Researcher: The site on our target, a fragment of phytochrome C (UniProt P14714), mixes acidic, basic and hydrophobic side chains. How does an antibody Fv cover such a surface without burying charges that have no partner?

Target: YLRHEVKDPEKAISFLQDLLHSSGLSEDQKRLLRTSVLCREQLAKVISDSDIEGIEEGYVELDCSEFGLQESLEAVVKQVMELSIERKVQISCDYPQEVSSMRLYGDNLRLQQILSETLLSSIRFTPALRGLCVSFKVIARIEAIGKRMKRVELEFRIIHPAPGLPEDLVREMFQPLRKGTSREGLGLHITQKLVKLMERGTLRYLRESEMSAFVILTEFPLI

Starting Fv: VH: QVQLVQSGAEVKKPGASVKVSCKASGYRFTSHGIHWVRQAPGQGLEWMGWISPYSGQTNYAQKVQGRVTMTADTSTSTAYMDLRSLRSDDTAVYYCARSDYMRGMDVWGQGTTVTVSS VL: DIVMTQTPLSLSVTPGQPASISCKSSQSLLHSYGNTYLYWYLQKPGQPPQLLIYEVSNRFSGVPDRFSGSGSGTDFTLKISRVEAEDVGIYYCMQGTEWPYTFGQGTKVEIK

A model of the two together, with the target as the first chain:
Amino acid sequence: YLRHEVKDPEKAISFLQDLLHSSGLSEDQKRLLRTSVLCREQLAKVISDSDIEGIEEGYVELDCSEFGLQESLEAVVKQVMELSIERKVQISCDYPQEVSSMRLYGDNLRLQQILSETLLSSIRFTPALRGLCVSFKVIARIEAIGKRMKRVELEFRIIHPAPGLPEDLVREMFQPLRKGTSREGLGLHITQKLVKLMERGTLRYLRESEMSAFVILTEFPLI
Amino acid sequence: QVQLVQSGAEVKKPGASVKVSCKASGYRFTSHGIHWVRQAPGQGLEWMGWISPYSGQTNYAQKVQGRVTMTADTSTSTAYMDLRSLRSDDTAVYYCARSDYMRGMDVWGQGTTVTVSS
Amino acid sequence: DIVMTQTPLSLSVTPGQPASISCKSSQSLLHSYGNTYLYWYLQKPGQPPQLLIYEVSNRFSGVPDRFSGSGSGTDFTLKISRVEAEDVGIYYCMQGTEWPYTFGQGTKVEIK
């Protein structure tokens, strides 16, 4: 009931934002609209967090549909752009050319949620120094199963300058939830659980001397 | 170069308190937790607890629960271990060590000798 | 609490000879994500401990390749292929799977 009522206002707000984007806004109005979009996205994250018990237990069902991978990756970058600008951290994207034509069957919103959370965390813990960036890399491996069934294994690498995340956030991401888990740790933990729900989904966080990285593996049917 | 430098040796009477400091340098202090490990004369290593300078969260060994407080001051990049109601069996060298999720305790302080005697 | 048991507790080795130290945990150290939080430390005489091996088999930076770690589940081994004079000290295994972190009793390695 509560999720139903919150989602309906979210859809209405999204529709009005789209209308405003098409209406020839002033620069001040464009800035206000961008802030409104960020608030809507924060609300959608709060709604997703209401599923914590289901996610922790593994009962959440993915809402699968056909989607374009390039459009999803672009949406992810847009979702984190305000923080990237605020912290003066550039995002460098490295996708194979075939990403532009890939159409996948899966839960597009959960994939975007996973990638946005890991990108936001990487930006948050990158120093605001000139020349530092977060690298968002996609590696795709297409596997044919029989003549008509193709699948793609996607590897997402979100790389940021060392040392990366505070250690206790890395612990909270991979350990059972407990009293006192931070807000950032909860978001990362939910992300880790969502990746586990994905087909062949794995999430690792690597800490190297020069860089740290999220490494996310998942597999989708290719349409 | 990552370095942890601890405060000097302490001699205390039973029932007193001791506060050992651990000053970190060469890395972002809030990116790693700090462990405290002690070693009684001629004995093995005993984990006492851990603190995150980022969040202030702590985890203490049950043996010292209620007598220990671990704190971190991010403005000075210094961690502290305050052990109260000292007993003679608290006589040990107290180490701080930088916590790393993958590498465990990768950098150690030089140790602080605490002697509890009447 | 996970109990870590080392054997032997003391080892006298002729220089150039191999050494092997066993560490056994009271429960599996395998994490559901495939990580095994098992570490080896060396404490040389008069020094603080220093990290040798992390996650079962990875040598820490600057550790000679004569040190190797292996094992899985509950049984782990540190090997020194050719013991040198600077390897003298006490070796500890440690688990970092769950709070509280726990150490083995230590294995003292001496040169004959």

Modeller: We can compare variants step by step, each against the template, meaning the best design so far. All structures and binding outcomes here are predictions, with no measurements behind them. Numbering is sequential along each chain.

Researcher: Tell me whether VH p.Arg28Asn, in CDR-H1, leaves binding better or worse than the start.

Modeller: Worse, by prediction, so Arg28 stays. Neither version settles into a reliable pose, so contacts cannot explain the difference.

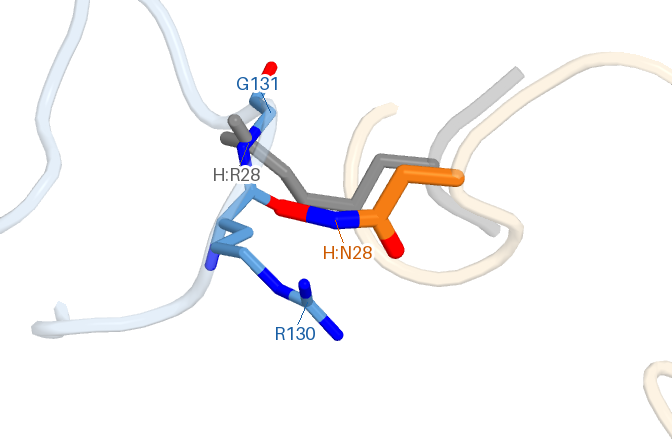
VH p.Arg28Asn, with the old binder laid onto the new pose, shows the old side chain in gray, the new in orange, and target Arg130 and Gly131 in blue. These views use one predicted model apiece and draw its polar contacts as dashes; the text follows the consensus of the predictions, so the two can differ.

Researcher: If we introduce VH p.Ser52Gly in CDR-H2, should we expect improvement?

Modeller: Yes, a large improvement is expected, and this becomes the template. The Fv now has a credible pose, with Gly52 just grazing target Asp168. Glycine offers little contact itself, so it probably makes room or lets the loop adopt a better shape.

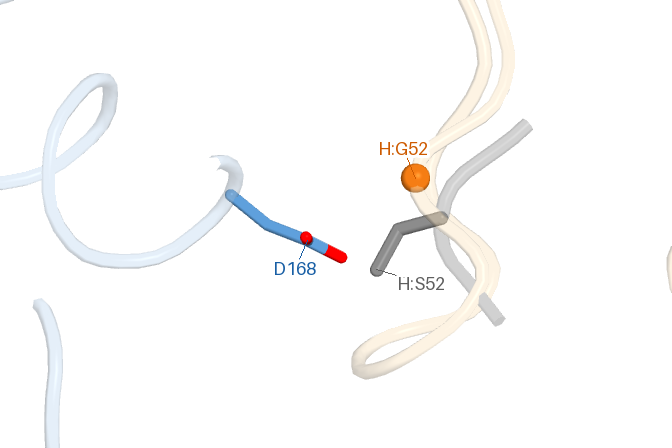
VH p.Ser52Gly is shown with target Asp168.

Researcher: What happens to binding with VH p.Gln57Asn, in the same loop?

Modeller: Predicted binding stays put, and so does the template. Gln57 hydrogen-bonds to target Glu172 and the Gly180 backbone, while the shorter asparagine only brushes Glu172 and Arg178. New packing, VH Tyr101 against target Gln175 and VL Tyr33 against target Lys193, may compensate.

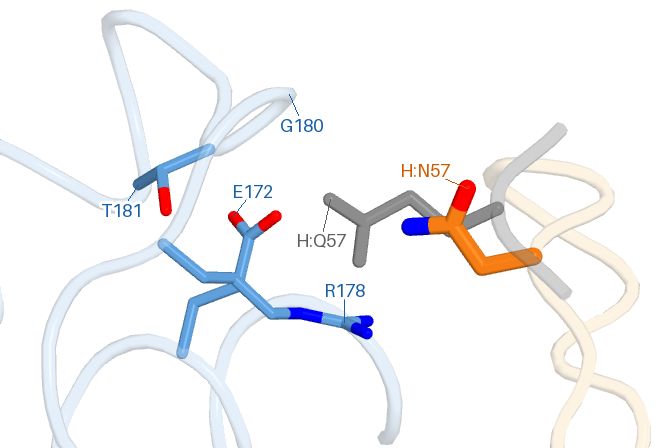
VH p.Gln57Asn is shown with target Glu172, Arg178 and Gly180.

Researcher: Is VH p.Had35Met's position, His35 in CDR-H1, better or worse with methionine, that is, with VH p.His35Met?

Modeller: Neither; modelled binding looks about equal, so His35 remains. Both residues lie only lightly against target Arg171. An added hydrogen bond from the VH Asp100 backbone to target Glu167 brings no evident benefit.

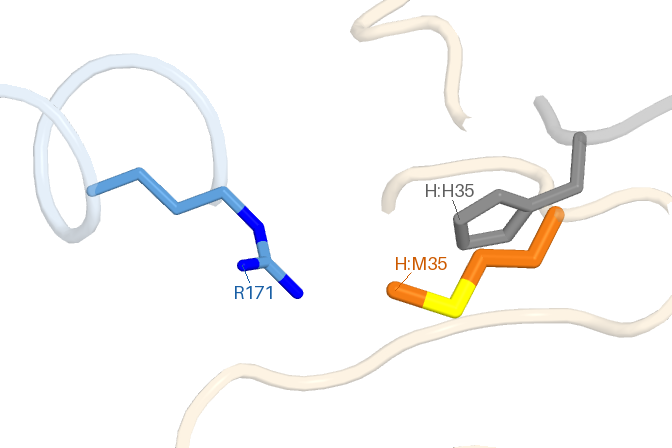
VH p.His35Met is shown with target Arg171.

Researcher: Should we expect VH p.Gln57Ser to improve on the template?

Modeller: Yes, a slight improvement is expected, and the mutation carries forward. Serine gives up the hydrogen bonds to target Glu172 and Gly180 and merely skims Arg178. The contacts don't explain the gain, though holding a flexible glutamine in place may cost more than its bonds repay.

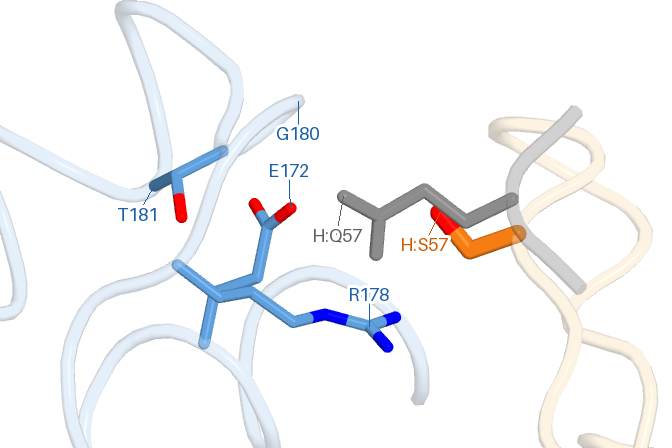
VH p.Gln57Ser is shown with target Glu172, Arg178 and Gly180.

Researcher: What does VH p.Trp50Asn, in CDR-H2, do to binding?

Modeller: Predicted binding decreases sharply, so Trp50 stays. Tryptophan hydrogen-bonds to target Glu167 and rests against Asp168 and Arg171; with asparagine, no dependable pose emerges. Asparagine can also donate a hydrogen bond, but it may be too short to deliver one here.

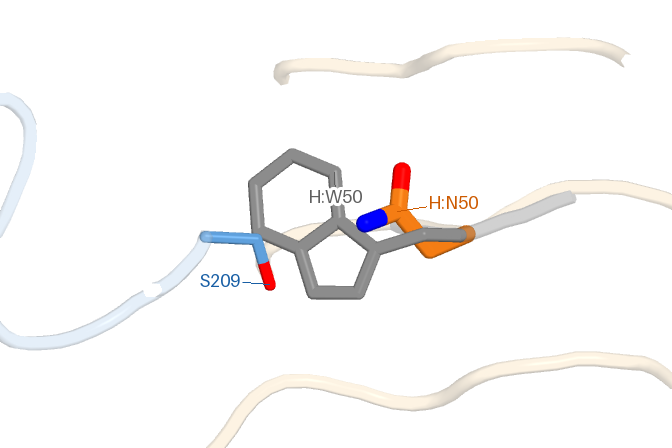
VH p.Trp50Asn is shown with target Ser209, the old binder overlaid on the new pose.

Researcher: Does VH p.His32Tyr, in CDR-H1, leave binding better or worse?

Modeller: About equal in the prediction, so the template stands. Either ring lies against target Arg207. Elsewhere, gains and losses seem to cancel: for example, VL Tyr33 gains a hydrogen bond to target Lys193, while the VH Gly33 backbone loses one to target Glu167.

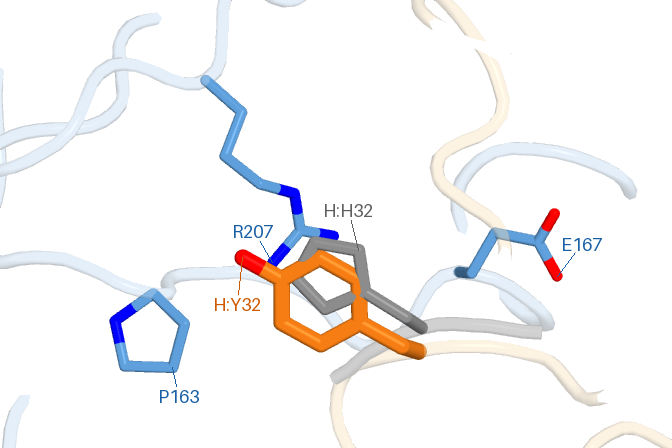
VH p.His32Tyr is shown with target Pro163, Glu167 and Arg207.

Researcher: If the next step is VH p.Gly52Arg, should the Fv improve?

Modeller: No, expect a large decline; Gly52 is retained. Glycine sits just within reach of target Asp168, but with arginine the Fv cannot be placed reliably. Since serine also fares poorly here, space or backbone freedom probably matters more than offering that aspartate an opposite charge.

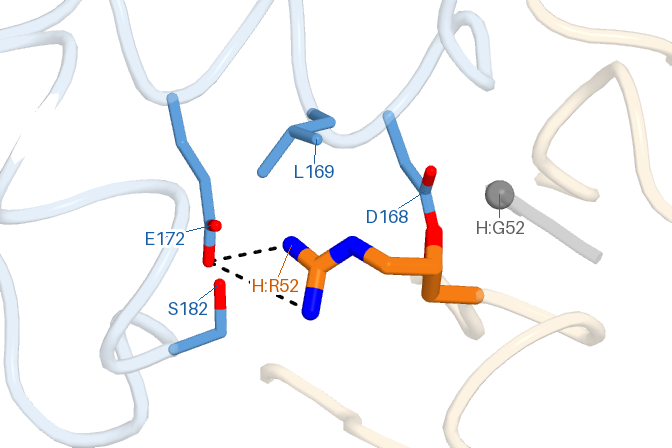
VH p.Gly52Arg is shown with target Asp168, Leu169, Glu172 and Ser182.

Researcher: Suppose I introduce VH p.Ser31Gln in CDR-H1. What happens?

Modeller: Computed binding holds level, so Ser31 stays. Both residues touch target Pro163 and hydrogen-bond through their backbone to Glu167 and Arg207. Glutamine also reaches target Pro166 and bonds to the Gly164 and Leu165 backbones. Meanwhile VL Tyr33 loses packing against target Gln192 and Lys196, possibly offsetting those additions.

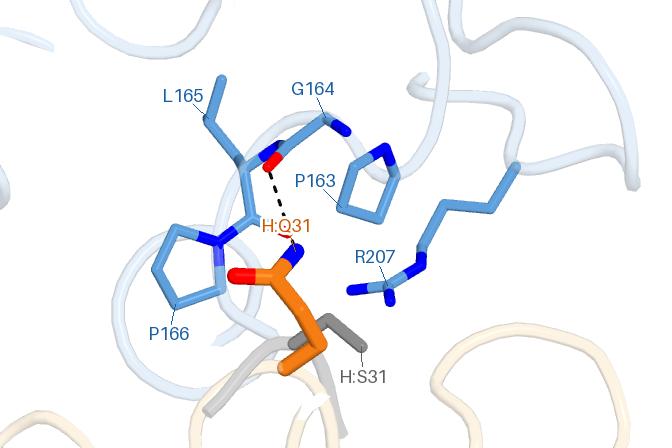
VH p.Ser31Gln is shown with target Pro163, Gly164, Leu165, Pro166 and Arg207.

Researcher: Tell me whether VH p.Met102Ala, in CDR-H3, is better or worse than the template.

Modeller: Neither, by prediction, and it isn't adopted. Methionine only grazes target Arg204 and Tyr205, and alanine makes no lasting contact. Some contacts shift elsewhere, but this side chain appears to contribute little.

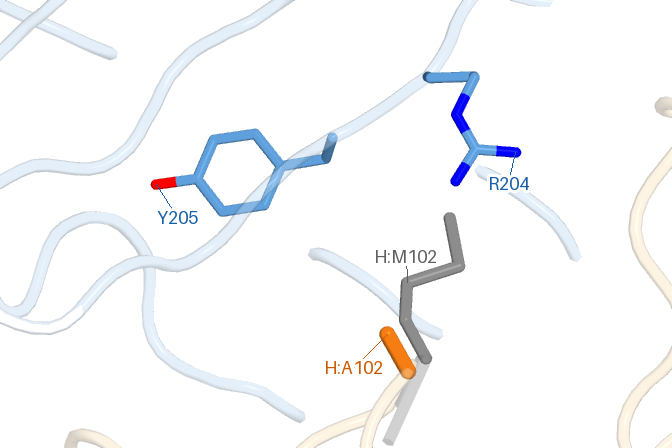
VH p.Met102Ala is shown with target Arg204 and Tyr205.

Researcher: Should we expect a gain from VL p.Tyr33Glu, in CDR-L1?

Modeller: Yes, a slight one is expected, making this the template. Tyrosine lies against target Phe174, Gln192 and Lys196. Glutamate keeps only Phe174, and the salt bridge from VL Glu55 to target Arg204 disappears. Those losses don't account for a gain, though a negative charge may suit the target's nearby Lys193 and Lys196.

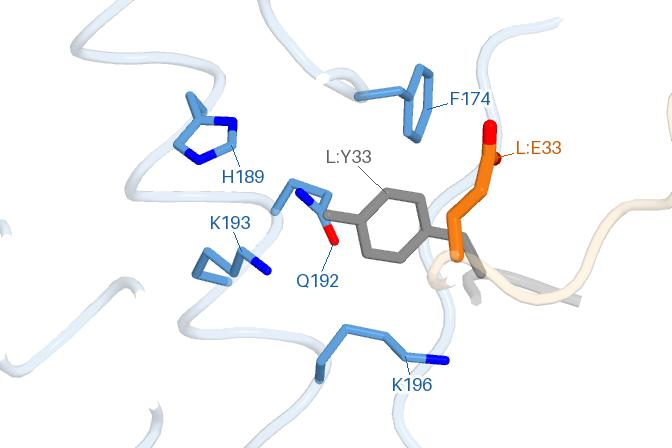
VL p.Tyr33Glu is shown with target Phe174, Gln192, Lys193 and Lys196.

Researcher: How does binding respond to VH p.Arg103Trp, in CDR-H3?

Modeller: Modelled binding stays put, and Arg103 remains. Arginine forms a salt bridge with target Glu208 and a hydrogen bond to the Arg207 backbone. Tryptophan instead leans on both residues, while VH His32 and Asp100 gain packing against target Arg207. Packing apparently makes up for the lost polar bonds.

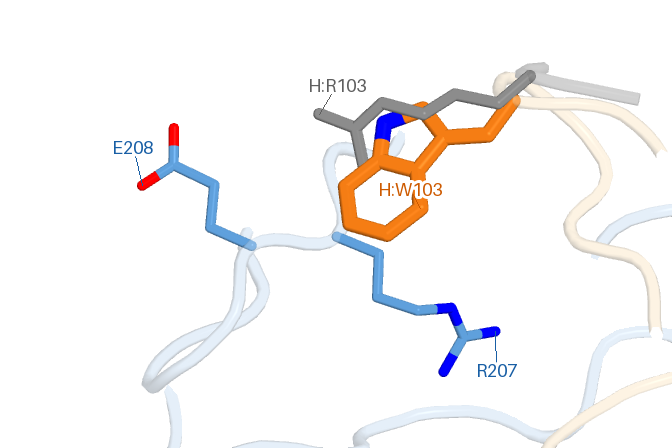
VH p.Arg103Trp is shown with target Arg207 and Glu208.

Researcher: Is binding better or worse with VH p.Gly33Asn, in CDR-H1?

Modeller: Far worse, the prediction says, so the template keeps glycine. VH Gly33 lightly contacts target Glu167, whereas the asparagine variant has no convincing pose. A side chain here plausibly crowds that glutamate or distorts the loop.

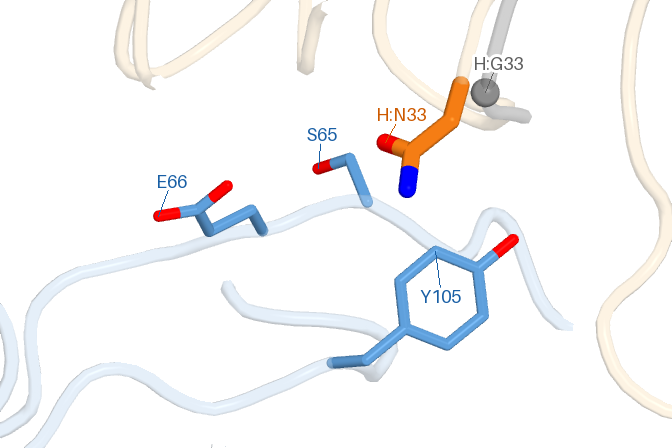
VH p.Gly33Asn is shown with target Ser65, Glu66 and Tyr105, the old binder overlaid on the new pose.

Researcher: Would you expect VH p.Trp50His to improve the Fv?

Modeller: No, expect no meaningful change; Trp50 stays. Histidine preserves the hydrogen bond to target Glu167 but loses the packing against Asp168 and Arg171. Gains elsewhere, including a bond from VH Ser57 to target Arg178, may help. Set beside asparagine, this suggests that a ring presenting a donor to Glu167 matters more than tryptophan's full bulk.

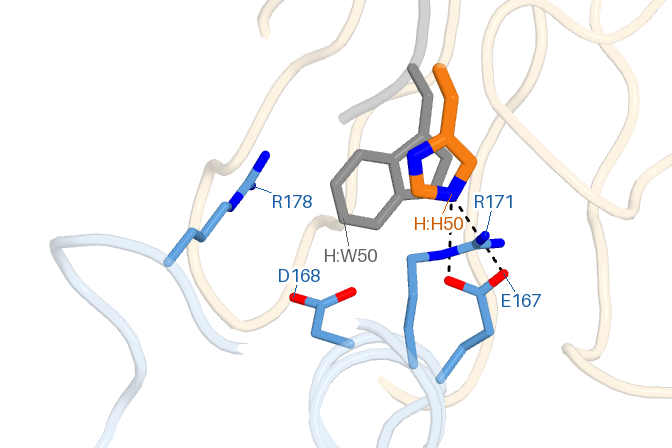
VH p.Trp50His is shown with target Glu167, Asp168, Arg171 and Arg178.

Researcher: Which design ranks highest overall?

Modeller: The one carrying VH p.Ser52Gly + VH p.Gln57Ser + VL p.Tyr33Glu. Its predicted binding is far better than the start's, with moderate confidence in the interface.

Its sequence: VH: QVQLVQSGAEVKKPGASVKVSCKASGYRFTSHGIHWVRQAPGQGLEWMGWIGPYSGSTNYAQKVQGRVTMTADTSTSTAYMDLRSLRSDDTAVYYCARSDYMRGMDVWGQGTTVTVSS VL: DIVMTQTPLSLSVTPGQPASISCKSSQSLLHSEGNTYLYWYLQKPGQPPQLLIYEVSNRFSGVPDRFSGSGSGTDFTLKISRVEAEDVGIYYCMQGTEWPYTFGQGTKVEIK

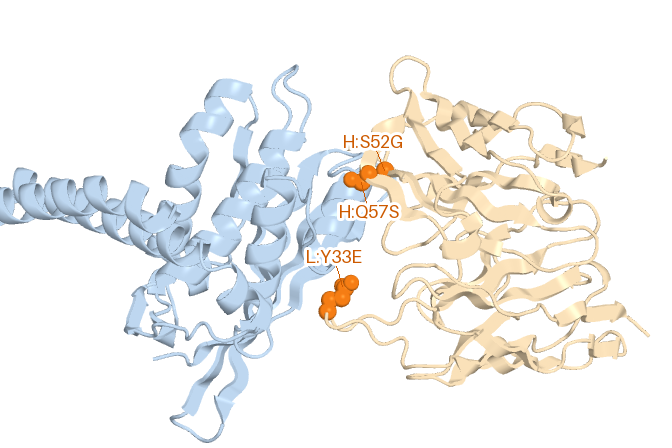
The whole final complex shows the target in pale blue and the Fv in pale orange, with side chains that differ from the start as orange spheres.

Researcher: So what does this target want from a binder?

Modeller: The predictions favor hydrogen-bond donors around its acidic pair: VH Trp50 and Ser99 meet target Glu167, and VH Ser55 meets Asp168. Aromatic rings cover the neighboring surface, with VH Tyr54 on target Phe125, Pro166 and Leu169, VH Tyr101 on Val170, Arg171 and Phe174, and VL Trp99 and Tyr101 at Arg171. VH Arg28 and Ser31 rest against target Pro163, while VH Asp100 and Arg103 pair with target Arg207 and Glu208, although tryptophan does about as well at VH 103. Many of these positions are never varied, so their preferences are inferred from contacts alone.

The clearest predicted preferences are glycine at VH 33 and 52, and a ring that donates a hydrogen bond, tryptophan or histidine, at VH 50. Serine at VH 57 and glutamate at VL 33 help slightly. Avoid adding side chains at those glycines or placing asparagine at VH 28 or 50, and don't assume that extra contacts mean better predicted binding.